Changes to a minibinder against 2-dehydropantoate 2-reductase

The target is 2-dehydropantoate 2-reductase from Bacillales.

Target sequence: MNVSVIGGGAIGLLYAARLAMSGNRVQVWTRTEDQALALQAKGIVLLERHVSAVVHVEARTALTAESLGAKTMDSDLILLTVKQPHINEDLMMLLQHIAKPGTMVLCLQNGIGHMDKLRSRLPQLSFAAAVTTEGALREDSCTVNHTGHGELWIEKMGETHIPSGMAENLAIKQKMFVQHLESAGIKAFLSNEMNNRIYQKLLINSVINPLTALYGVKNGELPSDPLRRSLMFAVYKESSLILAAAGLAGDTDHWERVLAVCASTADNESSMLRDVRAGRRTEIDWINGGISALASEHEMAAPLNDSVTALINALST

Starting binder: MRIILIFPGGDIITFRENDDGTKELEFRNVRQTRRFADELRRLFRRDRLDFRIFFRLVRRYYFN

Every structure and effect below is computed, and none has been confirmed by experiment.

1. The first variant combines F55→L and N64→L. Binder F55, in helix 2, rests against target R18, M21, S22 and A184, while the terminal N64 hydrogen-bonds to target H149. Predicted binding is far worse than that of the starting design. No reliable bound arrangement emerges, so losing the ring, the polar amide or both could be responsible.

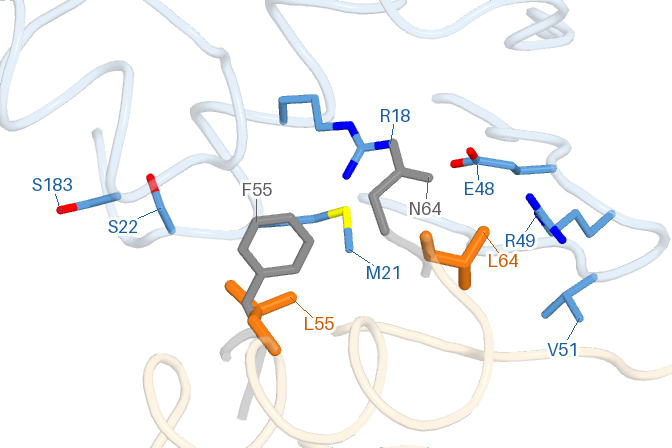
F55→L and N64→L near target R18, M21, S22 and E48, with old side chains gray, new ones orange and target residues blue. Only one of the repeated predictions is pictured each time, with dashes for its possible hydrogen bonds; the description keeps to bonds found in a majority of the models.

2. Next, F55→L is paired with Y62→W, which replaces a helix 2 tyrosine lying against target V51. This variant is predicted to engage the target far less strongly than the starting design. Its placement is also uncertain. The shared F55→L is the natural suspect, although it is never tested alone.

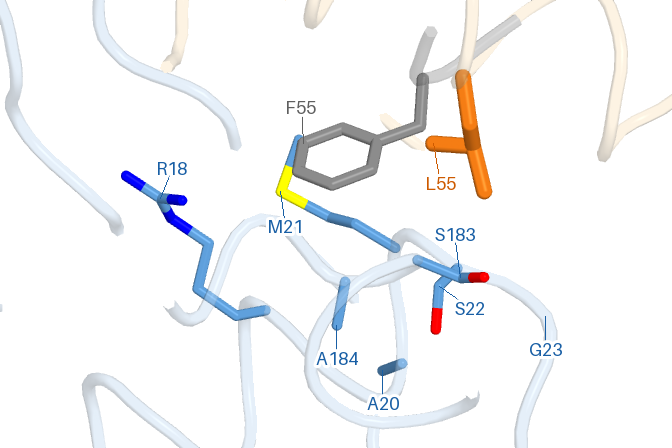
F55→L beside target R18, M21, S22 and A184.

3. F55→Y adds a hydroxyl to the ring that meets target R18, M21, S22 and A184. With this change, the target is expected to be held more tightly, and Y55 is carried forward. The ring still contacts the last three of those residues, and a hydrogen bond forms to the target's A184 backbone. Gaining a polar anchor while keeping aromatic packing probably explains the benefit.

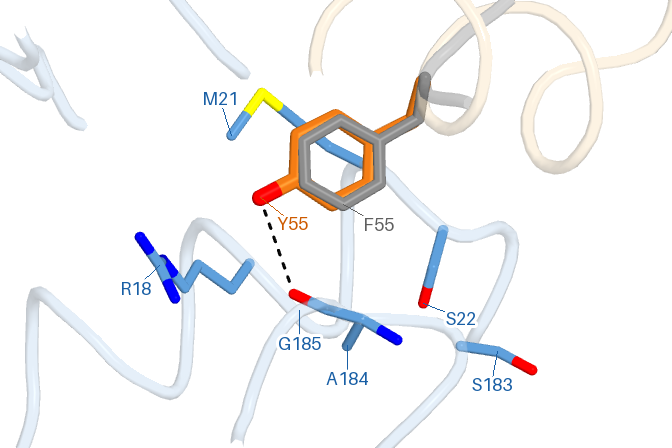
F55→Y among target M21, S22 and A184.

4. R2→Q and F7→M, both in strand 1, come with the reversal Y55→F. Binder R2 grazes target V54, V55 and H56, F7 leans on target V51, and Y55 bonds to target A184. The computed verdict is strongly destabilizing for binding, compared with the best design so far. The complex cannot be placed reliably. Losing the hydroxyl probably contributes, but the starting design docks with F55, so the strand changes may matter too.

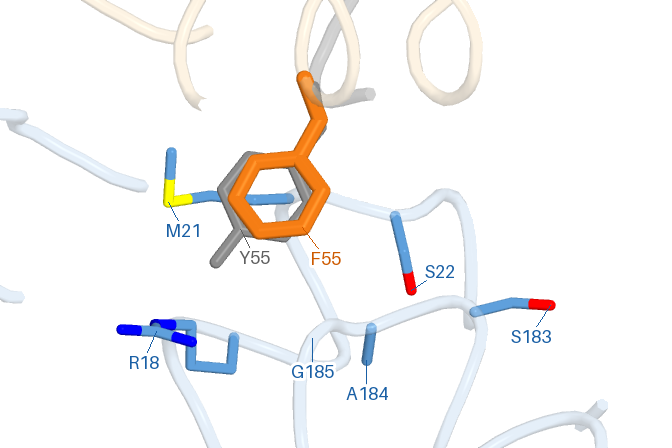
Y55→F near target M21, S22 and A184.

5. I3→V and I6→Y both alter strand 1, where I3 touches target M21 and I6 pairs with target S52 through the backbone. Relative to the best design so far, they make the predicted interaction stronger, and both are kept. V3 still reaches target M21, while Y6 retains the backbone bond and lays its ring against target V54. That extra nonpolar contact is a plausible source of the gain, though V3 may share the credit.

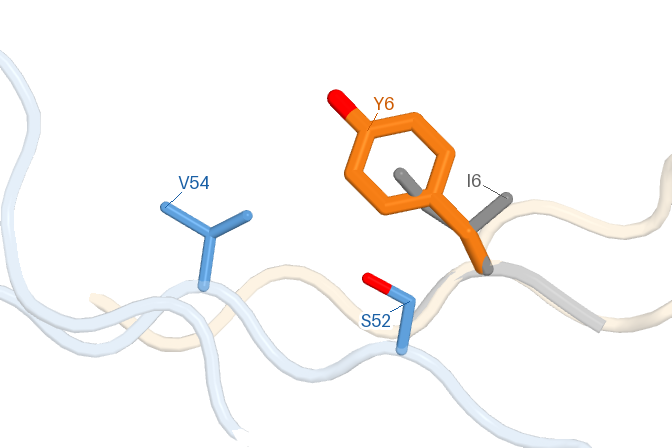
I6→Y alongside target S52 and V54.

6. V3→I, Y6→V and Y55→F change the binder residues touching target M21, target V54 and the target's M21/S22/A184 patch, respectively. Their modelled effect is to weaken binding greatly. There is no dependable structure to inspect, but giving up both the ring at position 6 and the hydroxyl at 55 could account for it.

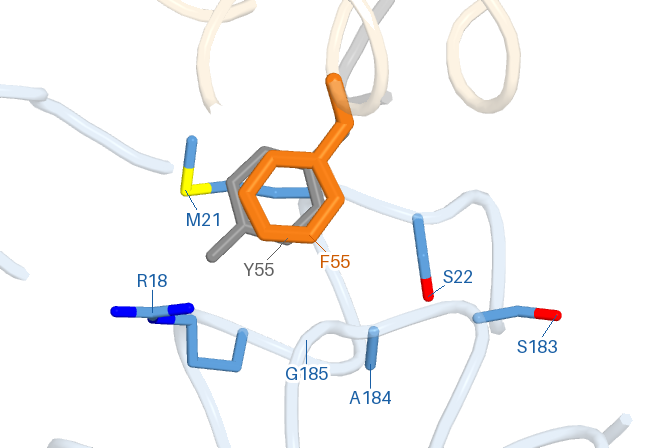
Y55→F facing target R18, M21, S22 and A184.

7. This variant carries P8→T, R52→N and Y55→T. Binder P8, in the loop after strand 1, contacts target H50; in helix 2, R52 hydrogen-bonds to target S183 and Y55 covers target M21, S22 and A184. Predicted binding is much worse than that of the best design so far. The binder's position is unresolved. Threonine is probably too small to replace the ring, though a looser loop or a shorter side chain at 52 could also hurt.

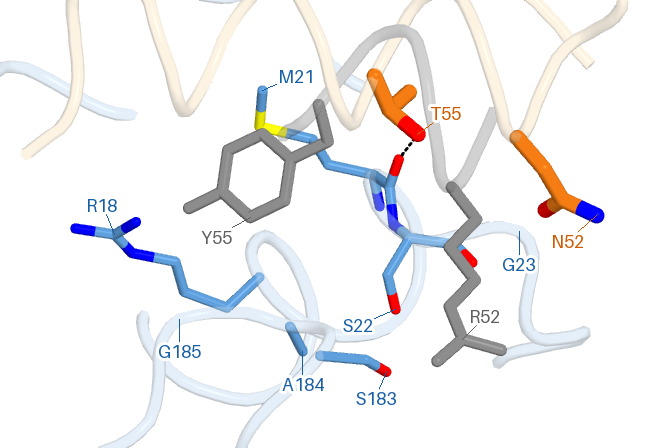
Y55→T and R52→N near target M21, S22, S183 and A184.

8. V3→T and P8→M replace the residues touching target M21 and H50. With them, R59→Y replaces a helix 2 arginine that bonds to the target's S183 backbone and rests on target G185. The variant is expected to engage the target far less strongly than the best design so far. No trustworthy complex results, leaving added polarity at 3, lost proline rigidity and the missing arginine as possible causes.

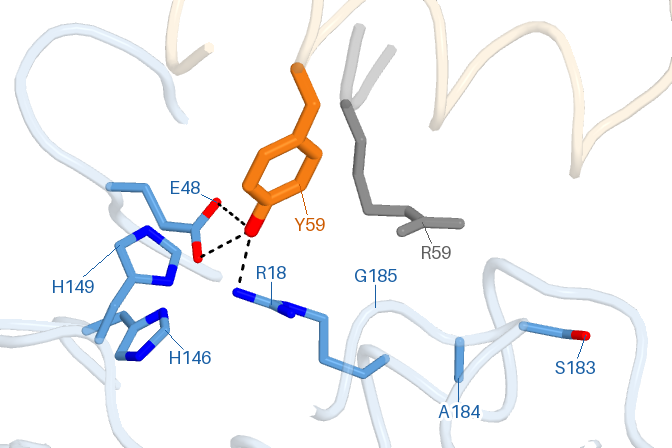
R59→Y near target S183, A184 and G185.

9. I4→Y and F51→Y introduce two tyrosines. Binder I4, in strand 1, pairs with the target's V54 backbone, and F51, in helix 2, only brushes target M21, S22 and G23. Should both be adopted, the target is predicted to be held far more weakly. Yet Y4 adds packing on target V54, Y51 settles on target S22 and G23, binder Y55 bonds to target R18, and binder F63 reaches target M21. These added contacts do not explain the loss.

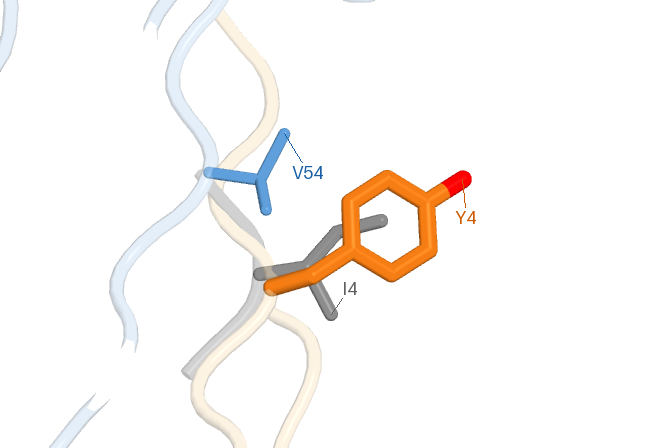
I4→Y next to target V54.

10. R2→G, F7→M and Y62→D are tried together. Binder R2 now packs against and hydrogen-bonds to target H56, while F7 and Y62 both touch target V51. The predicted verdict is severely destabilizing for binding. Without a reliable complex, one can only infer that glycine may loosen the strand and that replacing two rings, one with a charge, poorly suits a nonpolar valine.

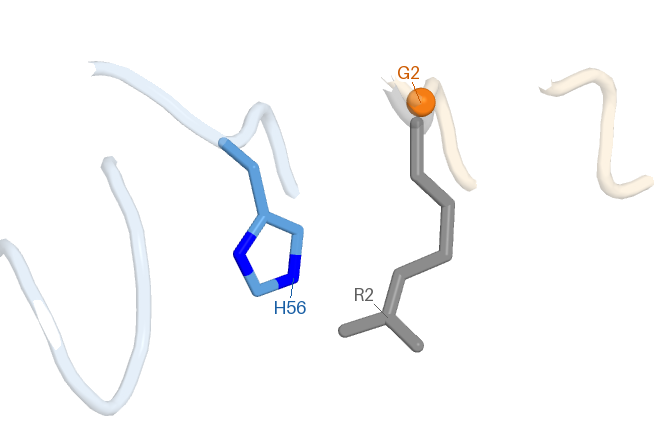
R2→G beside target H56, with the variant laid onto the earlier design's pose.

11. Y6→S removes the ring lying on target V54. Relative to the best design so far, it makes the modelled interaction weaker. S6 keeps the backbone bond to target S52 but loses the packing, and a new contact between binder V3 and target V55 apparently cannot compensate. This suggests that the side chain matters beyond strand pairing.

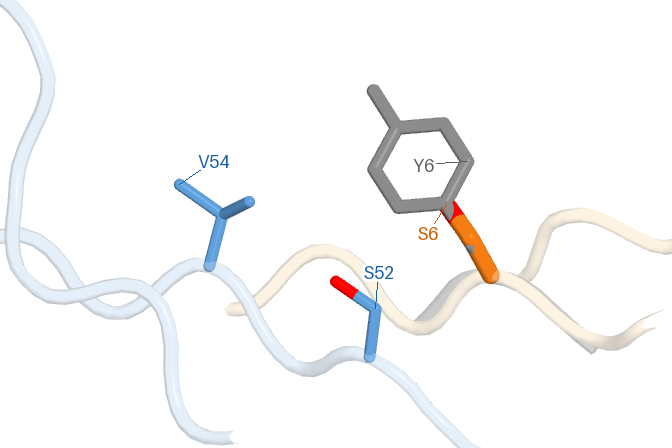
Y6→S opposite target S52 and V54.

12. M1→F and V3→Y enlarge the start of strand 1, where M1 touches target A20 and V3 touches target M21. What they do to predicted binding is weaken it sharply. F1 leaves target A20 and merely skims target N24. Y3 contacts target M21 and V55 and bonds to the former's backbone, while binder Y55 gains a bond to target R18. Bulky rings may fit this end poorly, but neither change is isolated.

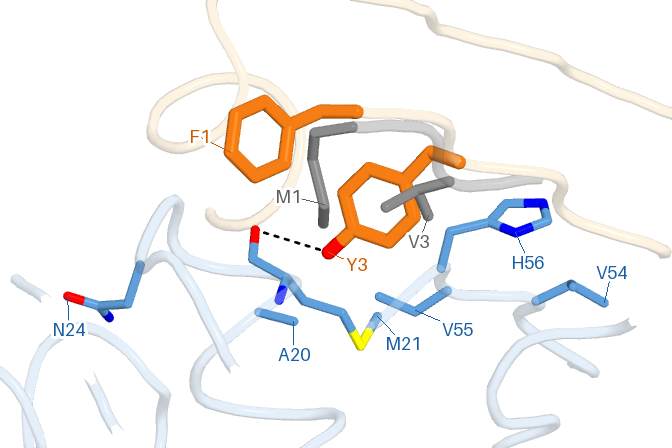
V3→Y and M1→F near target A20, M21, N24 and V55.

13. F63→W enlarges a ring in the binder's terminal loop that touches target E48 and V51. Computed binding is on par with that of the best design so far, and the change is not kept here. W63 retains both contacts, adds target M21, L46 and A53, and bonds to the target's E48 backbone. Why this wider footprint brings no clear gain is not evident.

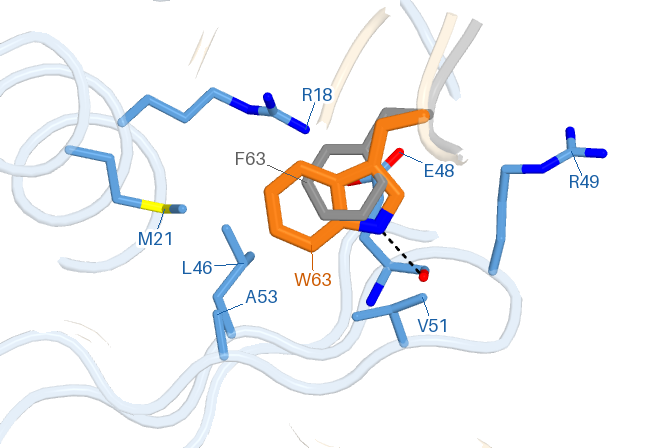
F63→W among target M21, L46, E48, V51 and A53.

14. Y6→E puts an acidic side chain in place of the ring on target V54. This variant is predicted to engage the target far less strongly than the best design so far. As with serine, the backbone bond to target S52 survives and the packing disappears. The larger penalty may reflect placing a charge beside a nonpolar surface.

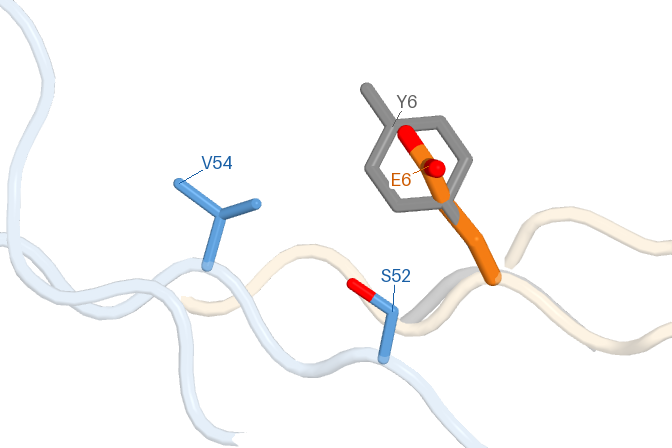
Y6→E opposite target S52 and V54.

15. I4→E, F51→M and F63→W are combined. Binder I4 pairs with the target's V54 backbone, F51 lightly touches target M21, S22 and G23, and F63 meets target E48 and V51. With these changes, the target is expected to be held more tightly, and all three are carried forward. E4 preserves the pairing, W63 repeats its broad contacts, and binder M51 and M1 now lie against target M21. Fuller enclosure of that methionine may help. Since W63 alone is neutral, E4 or M51 probably contributes, perhaps together with it.

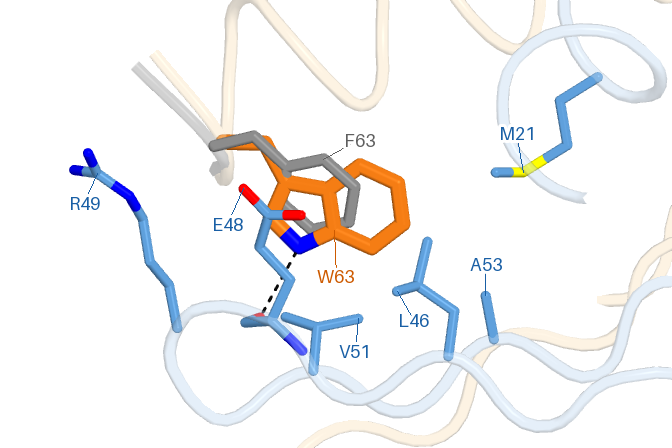
F63→W beside target M21, L46, E48, V51 and A53.

16. R2→T shortens the strand 1 residue that lies against target H56 and pairs with its backbone. The computed verdict is neutral for binding, so R2 stays. T2 keeps both interactions, and binder E4 gains a hydrogen bond to target H56. The arginine's charge therefore seems dispensable in this setting.

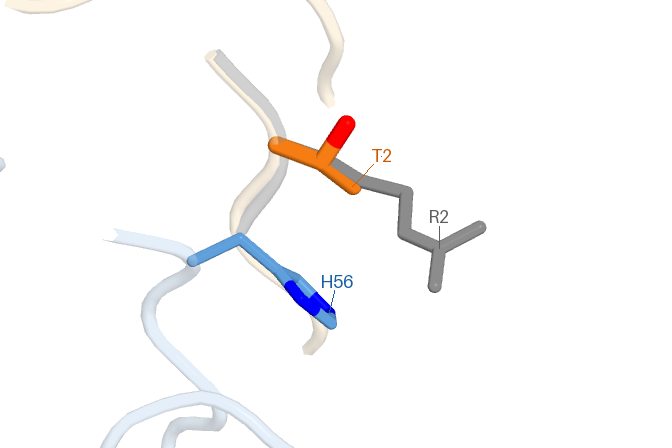
R2→T next to target H56.

17. F7→L swaps the strand 1 ring on target V51 for a branched aliphatic group. Relative to the best design so far, it makes the predicted interaction weaker. L7 still touches target V51, but binder P8 loses contact with target H50, suggesting that phenylalanine helps position the neighboring loop.

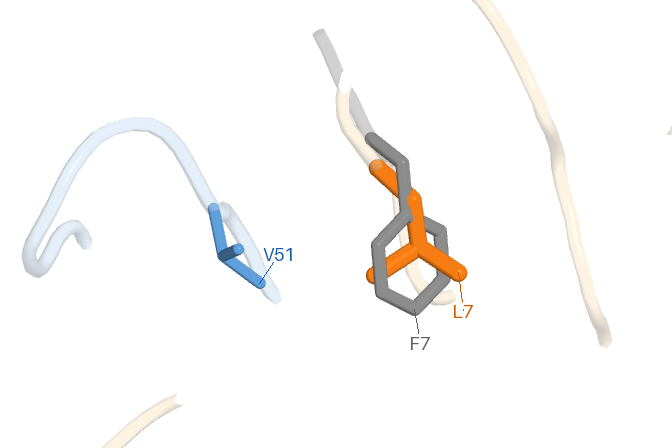
F7→L against target V51.

The best design overall is variant 15, which carries I3→V, I4→E, I6→Y, F51→M, F55→Y and F63→W. It has a confidently modelled interface and is predicted to bind far better than the start.

Final binder: MRVELYFPGGDIITFRENDDGTKELEFRNVRQTRRFADELRRLFRRDRLDMRIFYRLVRRYYWN

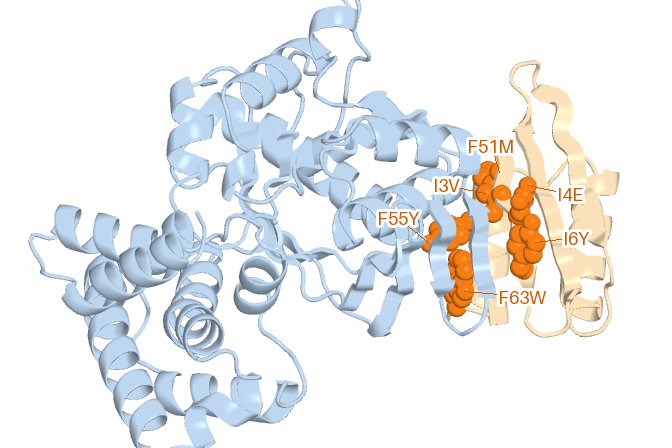
The final complex, with the target pale blue, the binder pale orange and side chains that differ from the start as orange spheres.

For this target, the predictions favor a binder strand whose positions 2, 4 and 6 pair with the backbone of target H56, V54 and S52. Position 2 accepts arginine or threonine, and 4 accommodates glutamate. Position 6 prefers tyrosine over serine or glutamate against target V54, and 7 prefers phenylalanine over leucine against target V51.

Beside the strand, they favor tyrosine at binder position 55, within reach of the target's A184 backbone, and nonpolar packing around target M21 from binder M1, V3, M51 and W63, with W63 showing a benefit only as part of a combination. Binder P8, R59 and Y62 are reasonable to keep, though they are changed only alongside other positions. The predictions argue against removing the rings at 6, 7 or 55, and against the bulky pairs F1/Y3 and Y4/Y51, which add contacts yet weaken predicted binding.